# A nanobody against a Streptomyces winged helix-turn-helix regulator

Target, a winged helix-turn-helix transcriptional regulator from Streptomyces: MIRMDVAQPPWRRIAAALEQRIADGTYASGSRLPGTVPLSVEFGVAPSTVAKAVQDLKRRGLVTASPGWGTFVV

Starting nanobody, numbered sequentially along the chain: QVQLQESGGGLVQAGGSLRLSCAASGRTFSIILMGWYRQAPGKERELVATIASGGGIKYADSVRGRFTIARDNAKNTVYLQMNSLNPEDTAVYYCNAKRINRERLRLDEYWGQGTQVTVSS

Modelled complex:
Amino acid sequence: MIRMDVAQPPWRRIAAALEQRIADGTYASGSRLPGTVPLSVEFGVAPSTVAKAVQDLKRRGLVTASPGWGTFVV
Amino acid sequence: QVQLQESGGGLVQAGGSLRLSCAASGRTFSIILMGWYRQAPGKERELVATIASGGGIKYADSVRGRFTIARDNAKNTVYLQMNSLNPEDTAVYYCNAKRINRERLRLDEYWGQGTQVTVSS
């Protein structure tokens, strides 16, 4: 394990990456976030890891969910 | 469209309390997030509190413990109880609502006209 990579759970790295995409406008305000499966493929992680990252963004108010319709950038 | 009507602003002495209300009307069926933002003179508008239709609540750090957001779903109204006010809370407070636009798969955003809160020392 590389010392420089110490201790950050994978979901935290994904949450940070998604937050950066929101901040720089890659994901525009009001737009729909990519689904959990496409993101899990992109990041090379299990869908549950992406779900945890997205849940963190929801708790922090950066995205909001509409059941059956997806997750949207606030 | 959605219309938002704020009320409850005013002048209050430091340490005092105010309760803001925001009533939503129009196409309220698909509102999924409501909340309060504020803007002091010379500053950017900032989040104060939000409440999601599922009940999730978020507060700005500067107001946590002093402000409480609550929602009356039957009336499509959100409230902001503001306690222990200090002069730094002086701002125009804006109600905000986000509605899911299912045809375009995006959020539409709506703002109220704003209500002035002034906290004197």

Every structure and effect described here came from computational prediction, not from measurement.

## CDR3 and the target's Gly30, Arg32 and Phe72

The first trial combined three binder mutations, leucine 33 to isoleucine, isoleucine 100 to serine and leucine 107 to valine, and was predicted to reduce affinity greatly. In the starting design, Leu33 of CDR1 rested on the target's Val74. In CDR3, Ile100 lay against the target's Ser66 and Phe72, while Leu107 touched Gly30 and Phe72 and formed a main-chain hydrogen bond with Gly30. The variant could not be placed reliably on the target. Loss of nonpolar surface was a plausible cause, though no single mutation could be blamed.

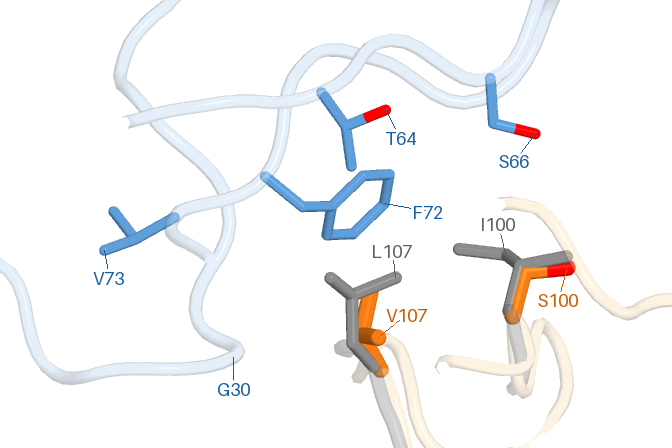
Leucine 107 to valine and isoleucine 100 to serine, overlaid on the earlier pose near target Gly30, Ser66 and Phe72, with old side chains gray, new ones orange and target residues blue. Dashes in these pictures mark polar contacts in a single prediction; the description keeps to bonds found in a majority of the models.

With lysine 98 to tryptophan and leucine 105 to aspartate, the binder was expected to bind much more tightly. Leu105 had lain against the target's Arg32 and Trp69, whereas Asp105 formed a salt bridge with Arg32, giving that positive charge a partner. Trp98 met the target's Val74 as lysine had, but offered a broad ring suited to a nonpolar neighbor. The binder's Leu33 also gained contact with the target's Thr64, and its Arg106 with Gly30, although Ile100 left Phe72 and Leu107 no longer packed against Gly30. This double mutant became the current lead.

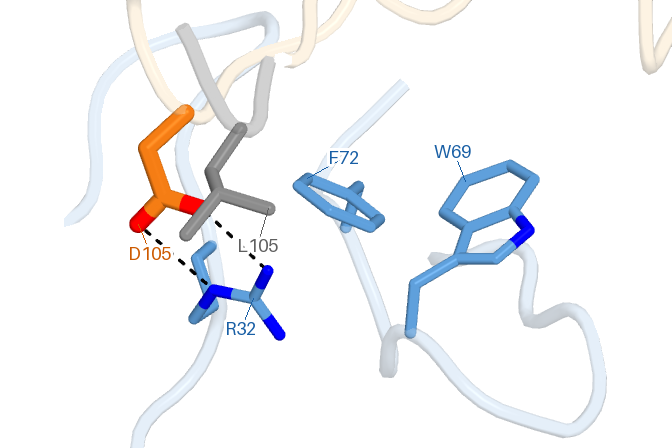
Leucine 105 to aspartate, with target Arg32, Trp69 and Phe72.

Aspartate 105 to threonine gave a much worse predicted binder. The salt bridge disappeared, and Thr105 only grazed the target's Arg32 and Phe72. The loop's other contacts shifted, with Arg104 engaging the target's Arg32 and Trp69 while Arg102 left Trp69. Threonine apparently supplied neither a complementary charge nor enough packing to replace it.

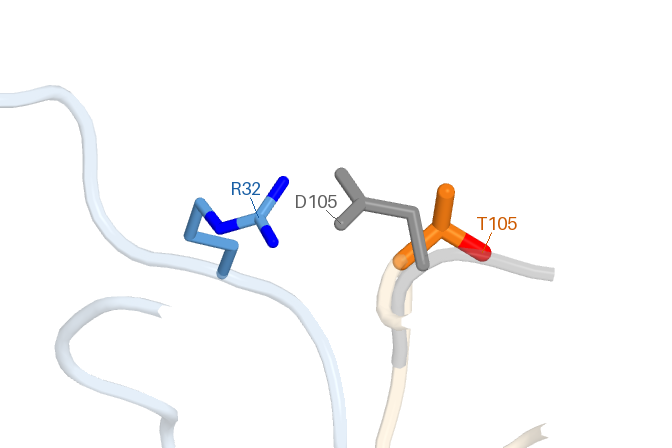
Aspartate 105 to threonine, with target Arg32.

## CDR2 and the length of CDR3

Under the mutations lysine 58 to arginine, isoleucine 100 to methionine and glutamate 109 to lysine, predicted binding went up. In CDR2, Arg58 kept lysine's contacts with the target's Arg60 and Gly61 and added a hydrogen bond to the backbone of Arg60. Guanidinium groups are well suited to such bonds with carbonyls at the end of a helix. Met100 lay on the target's Trp69, as isoleucine had, and Lys109 brushed Ser29, where glutamate had made no lasting contact. Trp98 also reached the target's Gly30. All three mutations entered the current lead, their separate contributions unresolved.

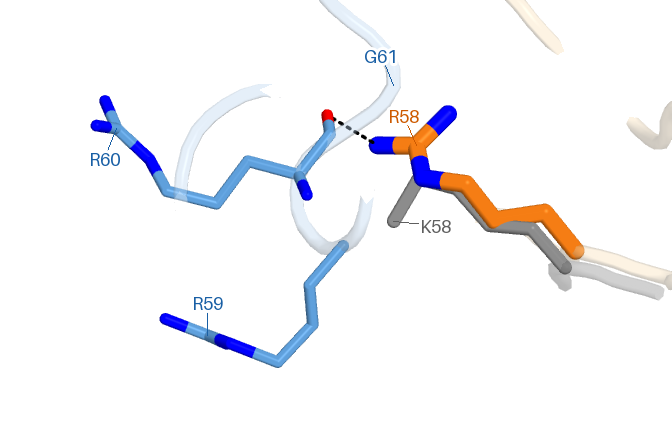
Lysine 58 to arginine, with target Arg59, Arg60 and Gly61.

Arginine 106 to isoleucine, together with lysine 109 to proline, appeared detrimental to modelled binding. Arg106 had lain against the target's Gly30 and hydrogen-bonded to the backbone of Ser29. Ile106, whose side chain cannot donate such a bond, barely reached Gly30 and Phe72. Pro109 made no lasting contact, and Trp98 drew away from Gly30. Either the missing bond or proline's constraint on the loop could have been responsible.

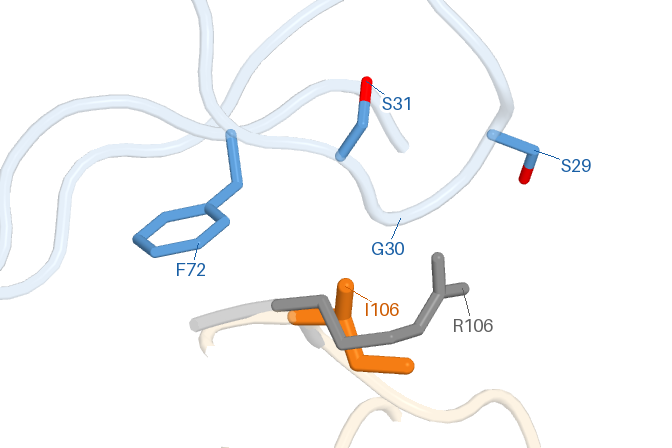
Arginine 106 to isoleucine, with target Ser29, Gly30, Ser31 and Phe72.

The substitutions arginine 58 to asparagine, tryptophan 98 to lysine and methionine 100 to leucine sharply reduced predicted affinity. The shorter Asn58 lost the backbone hydrogen bond and only skimmed the target's Arg59, Arg60 and Gly61. Lys98 retained contact with the target's Val74 but not Gly30. Leu100 reached Phe72 as well as Trp69, and Lys109 hydrogen-bonded to Ser29, but these gains on the target evidently did not compensate.

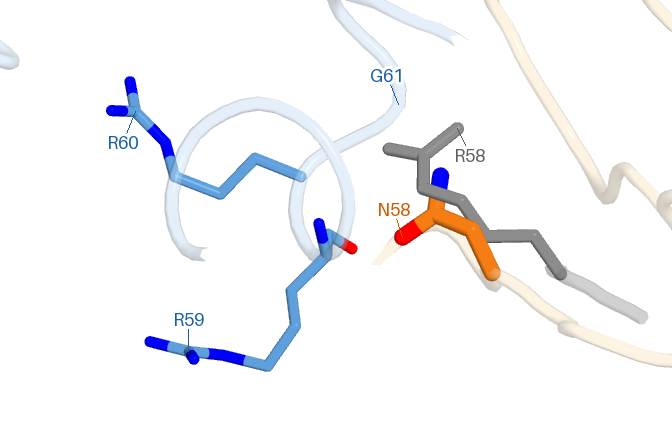
Arginine 58 to asparagine, with target Arg59, Arg60 and Gly61.

With tryptophan 98 to methionine and leucine 107 to phenylalanine, the binder was expected to bind far less tightly. No dependable bound arrangement emerged. Both original residues had adjoined the target's Gly30, with Trp98 also on Val74 and Leu107 on Phe72. Since both replacements were hydrophobic, shape probably mattered here as well as nonpolar character.

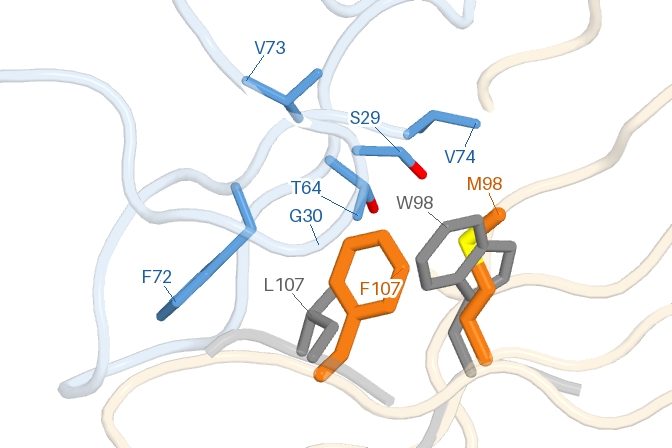
Leucine 107 to phenylalanine and tryptophan 98 to methionine, with target Gly30, Phe72 and Val74.

Arginine 58 to asparagine, methionine 100 to leucine and aspartate 105 to valine gave essentially no change in predicted binding, and the current lead was retained. Asn58 again made only glancing contacts, and Leu100 again covered the target's Trp69 and Phe72. Val105 gave up the salt bridge but nestled against the target's Arg32, Trp69 and Phe72. The charge pair was therefore dispensable in this combination, perhaps because valine, unlike the similarly shaped but polar threonine, suited the aromatic surface. The comparison also cast suspicion on Lys98 in the earlier variant that shared Asn58 and Leu100.

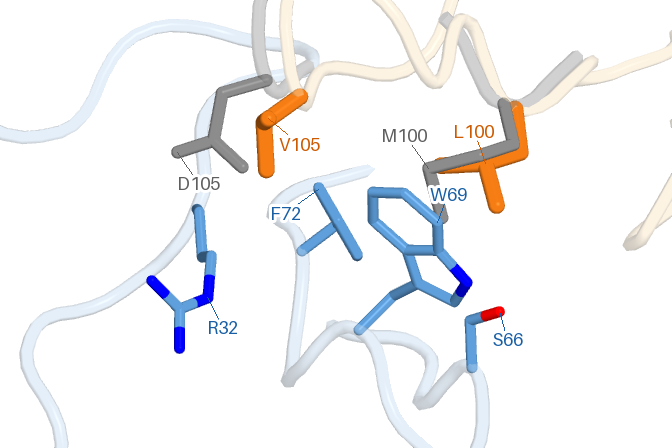
Aspartate 105 to valine and methionine 100 to leucine, with target Arg32, Ser66, Trp69 and Phe72.

## CDR1, CDR3 and the target's strands

When the binder's isoleucine 32 was changed to valine, predicted binding rose. Ile32 had only brushed the target's Thr64 and Ser66, whereas Val32 settled against Ser66. Removing one methylene group seemingly let CDR1 sit more snugly on this strand. Val32 was carried into the current lead.

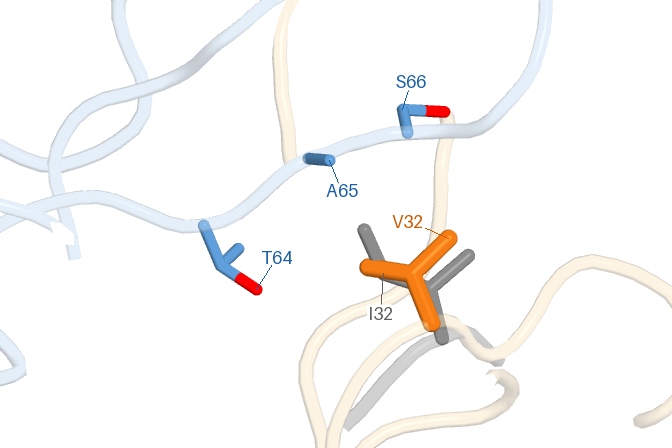
Isoleucine 32 to valine, with target Thr64, Ala65 and Ser66.

Leucine 107 to methionine appeared unfavorable to modelled binding. Met107 preserved the main-chain bond with the target's Gly30 and the contact with Phe72, and it extended to Thr64. Arg58 gained a hydrogen bond to the backbone of the target's Arg59, but Val32 lost its hold on Ser66. The longer side chain may have nudged CDR1 out of position, so that added contacts did not make a better fit.

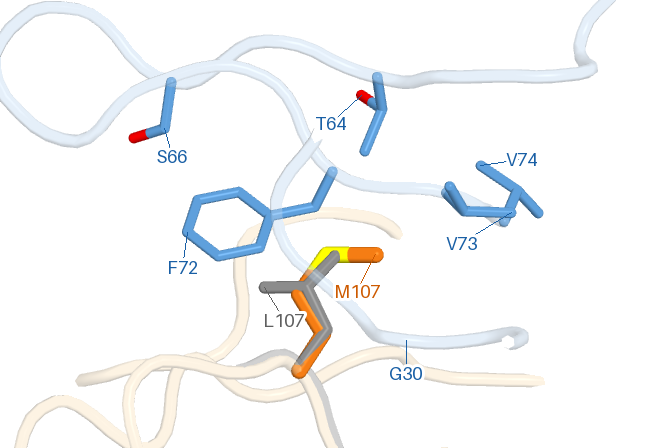
Leucine 107 to methionine, with target Gly30, Thr64, Ser66 and Phe72.

The substitutions tryptophan 98 to lysine and methionine 100 to leucine were predicted to lower affinity markedly. Lys98 still touched the target's Val74, and Leu100 touched Trp69 and Phe72, as Met100 did in the current lead. Leu107 gained contact with the target's Gly30 and Lys109 bonded to Ser29, but in CDR1, Val32 left Ser66 and Leu33 left Thr64. Because Leu100 had been tolerated in a neutral trial, loss of the tryptophan was the likelier cause.

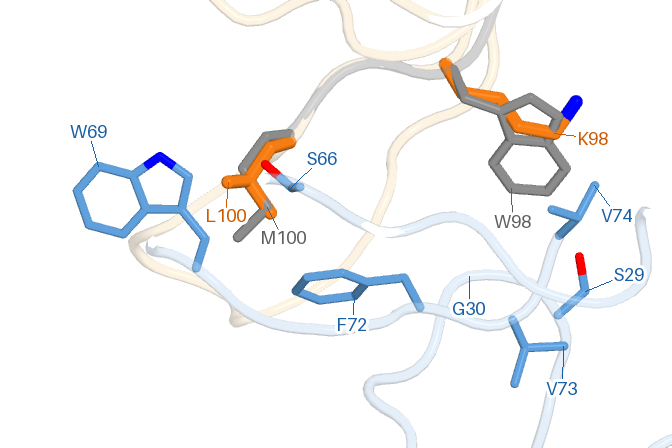
Methionine 100 to leucine and tryptophan 98 to lysine, with target Ser66, Trp69, Phe72 and Val74.

With leucine 33 to isoleucine alone, the binder was expected to bind less tightly. Leu33 had spanned the target's Thr64 and Val74, but Ile33 reached only Thr64. Val32 also slipped from the target's Ser66, although Leu107 gained Gly30. The two side chains are isomers, which suggested that branching close to the backbone was a poorer fit here.

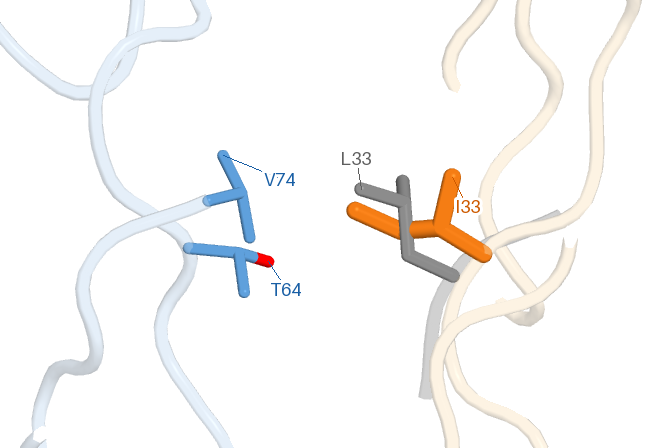
Leucine 33 to isoleucine, with target Thr64 and Val74.

## Around the target's Trp69, Arg60 and Val74

Arginine 102 to tyrosine with leucine 107 to tryptophan yielded a far worse predicted binder. Arg102 had lain on the target's Trp69, a pairing that can benefit from attraction between a cation and an aromatic ring. The variant had no reliable placement. As with phenylalanine, a large ring at binder position 107 may have crowded the main-chain bond to the target's Gly30, though the accompanying mutation left this uncertain.

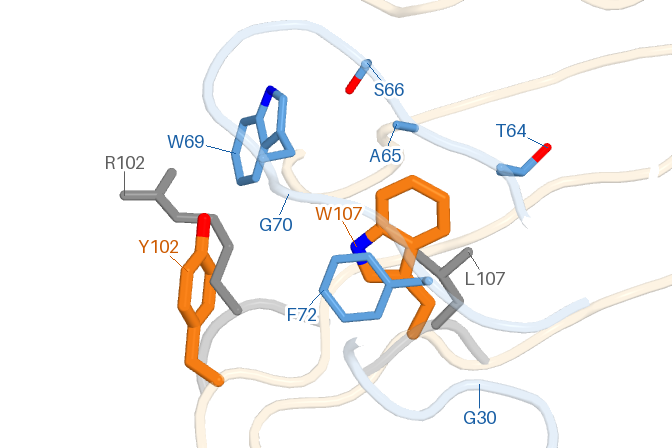
Leucine 107 to tryptophan and arginine 102 to tyrosine, with target Gly30, Trp69 and Phe72.

On changing the binder's arginine 58 to leucine, predicted binding went down. Leu58 rested on the target's Arg59, giving up the contacts with Arg60 and Gly61 and the backbone hydrogen bond, while Val32 lost Ser66. This helix end seemed to prefer a long hydrogen-bond donor, although the neutral variant containing Asn58 showed that arginine was not essential in every setting.

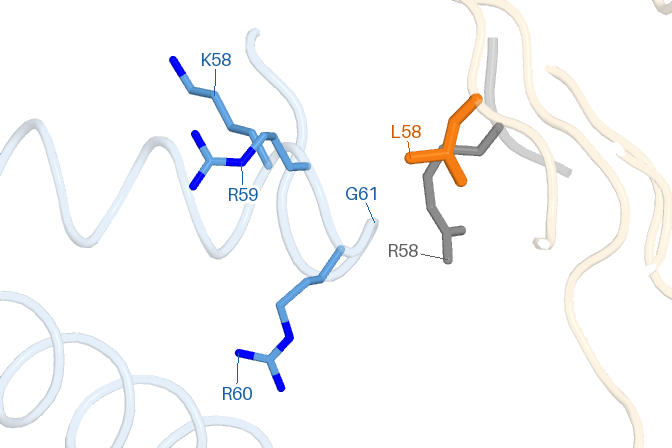
Arginine 58 to leucine, with target Lys58, Arg59, Arg60 and Gly61.

Arginine 102 to lysine with leucine 107 to threonine appeared severely detrimental to modelled binding. Again no credible complex was obtained. Lysine kept the charge beside the target's Trp69 but lacked arginine's flat guanidinium, and threonine offered less nonpolar surface to Phe72. Every variant that had lost its placement carried a mutation at binder position 107, which implicated that site without isolating it.

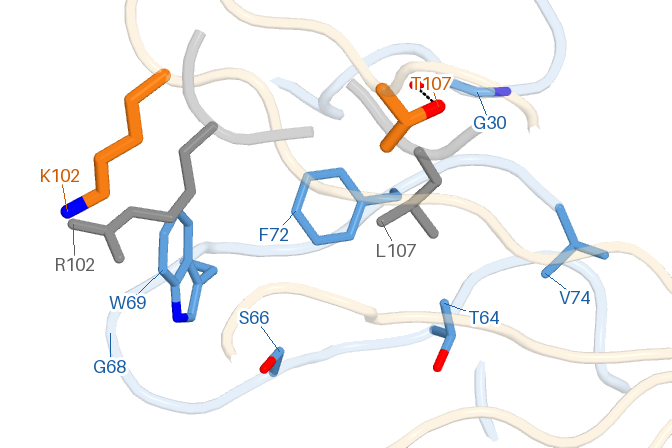
Leucine 107 to threonine and arginine 102 to lysine, with target Gly30, Trp69 and Phe72.

The tryptophan 98 to arginine substitution greatly reduced predicted affinity. Arg98 hydrogen-bonded to the target's Ser29 instead of lying on Val74. Leu107 gained contact with the target's Gly30, but Leu33 lost Thr64 and Arg58 lost its bond to Arg60. A new polar contact was apparently a poor exchange for the indole ring.

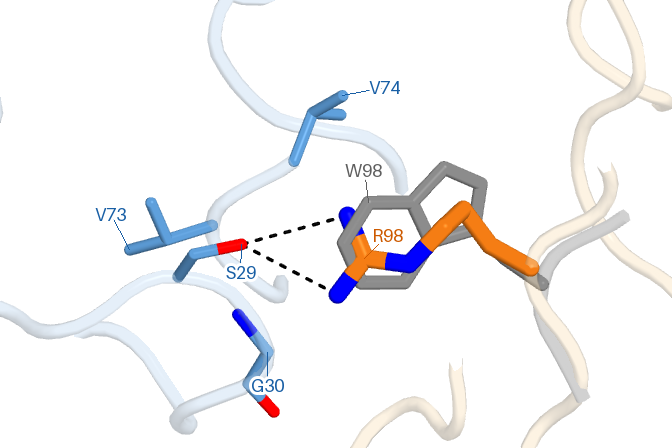
Tryptophan 98 to arginine, with target Ser29, Gly30, Val73 and Val74.

With valine 32 to leucine, methionine 100 to tryptophan and arginine 102 to valine, the binder was expected to bind much less tightly. Leu32 met the target's Trp69 and Phe72 instead of Ser66, and Trp100 occupied the same aromatic pair that methionine had. Val102 no longer held Trp69. Crowding by the two larger residues, loss of the arginine, or both could have accounted for the result.

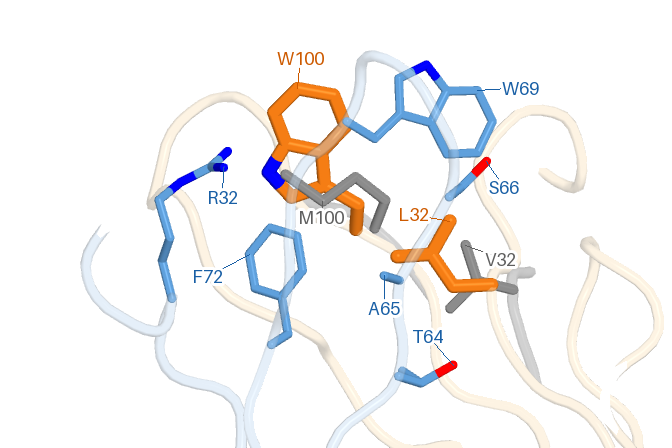
Valine 32 to leucine and methionine 100 to tryptophan, with target Ser66, Trp69 and Phe72.

Arginine 58 to glycine, methionine 100 to isoleucine and arginine 102 to asparagine produced a much poorer predicted binder. Gly58 scarcely touched the target's Arg59, and Asn102 made no lasting contact, although Ile100 retained Trp69 and Phe72. The binder's Arg104 moved onto the target's Trp69 and Arg32, and the Asp105 salt bridge was lost. Removing the two arginines probably loosened separate edges of the interface at once.

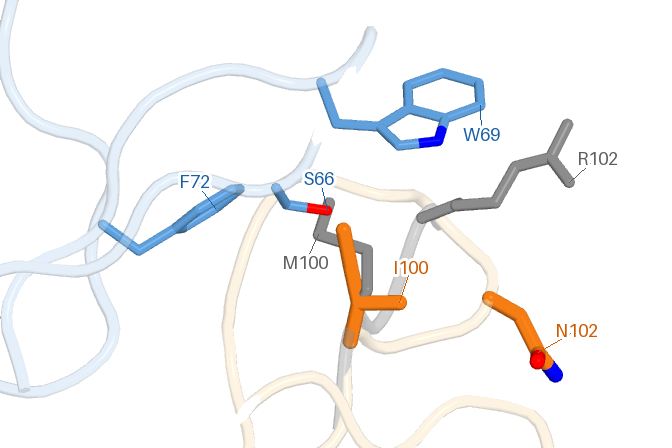
Methionine 100 to isoleucine and arginine 102 to asparagine, with target Ser66, Trp69 and Phe72.

With tryptophan 98 to tyrosine, predicted binding fell steeply. Tyr98 still lay on the target's Val74 and Leu107 gained Gly30, while Leu33 lost Thr64. These modest changes did not fully explain so large an effect. However, the Leu33 contact had arrived with Trp98 and had also vanished when the current lead was given lysine or arginine there, hinting that the indole helped to position CDR1.

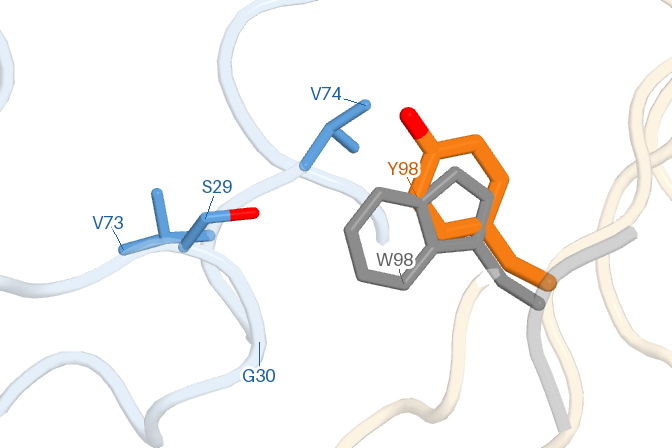
Tryptophan 98 to tyrosine, with target Ser29, Gly30, Val73 and Val74.

## The interface as a whole

The best design was the lead established by isoleucine 32 to valine, which also carried Arg58, Trp98, Met100, Asp105 and Lys109. Its interface was modelled with confidence, and it was predicted to bind far better than the starting nanobody.

Final sequence: QVQLQESGGGLVQAGGSLRLSCAASGRTFSIVLMGWYRQAPGKERELVATIASGGGIRYADSVRGRFTIARDNAKNTVYLQMNSLNPEDTAVYYCNAWRMNRERDRLDKYWGQGTQVTVSS

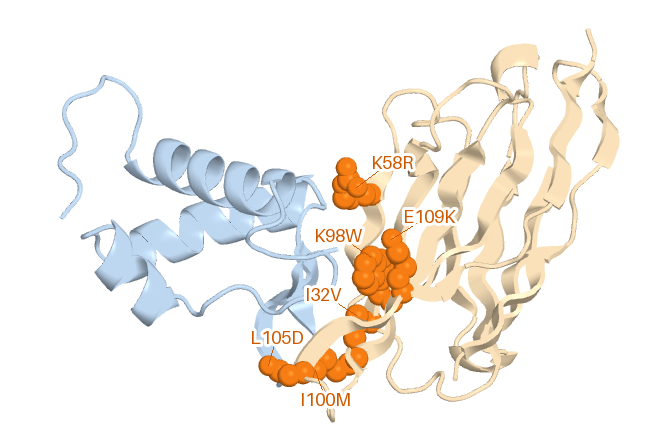
The final complex, with the target pale blue, the binder pale orange and side chains that differ from the start as orange spheres.

The predictions favored a closely fitted nonpolar center on the target's strands. Among binder positions, 98 called for tryptophan against the target's Val74, and 107 for leucine on Phe72, with its main chain bonded to Gly30. Position 100 suited a medium-sized hydrophobic residue, such as methionine, on the target's Trp69 and Phe72. In CDR1, a small valine at 32 fitted the target's Ser66, and leucine at 33 spanned Thr64 and Val74.

Around this center, the predictions favored arginine at binder position 58 for the target's Arg60 backbone. Arginines at 102, on the target's Trp69, and at 106, bonded to the Ser29 backbone, also seemed worth keeping, though neither was tested alone. Position 105 suited aspartate opposite the target's Arg32, with valine tolerated in one combination. The changes to avoid, by these predictions, were replacing Trp98 even with tyrosine, altering the size or shape of Leu107, and placing isoleucine at 33, leucine at 58 or threonine at 105.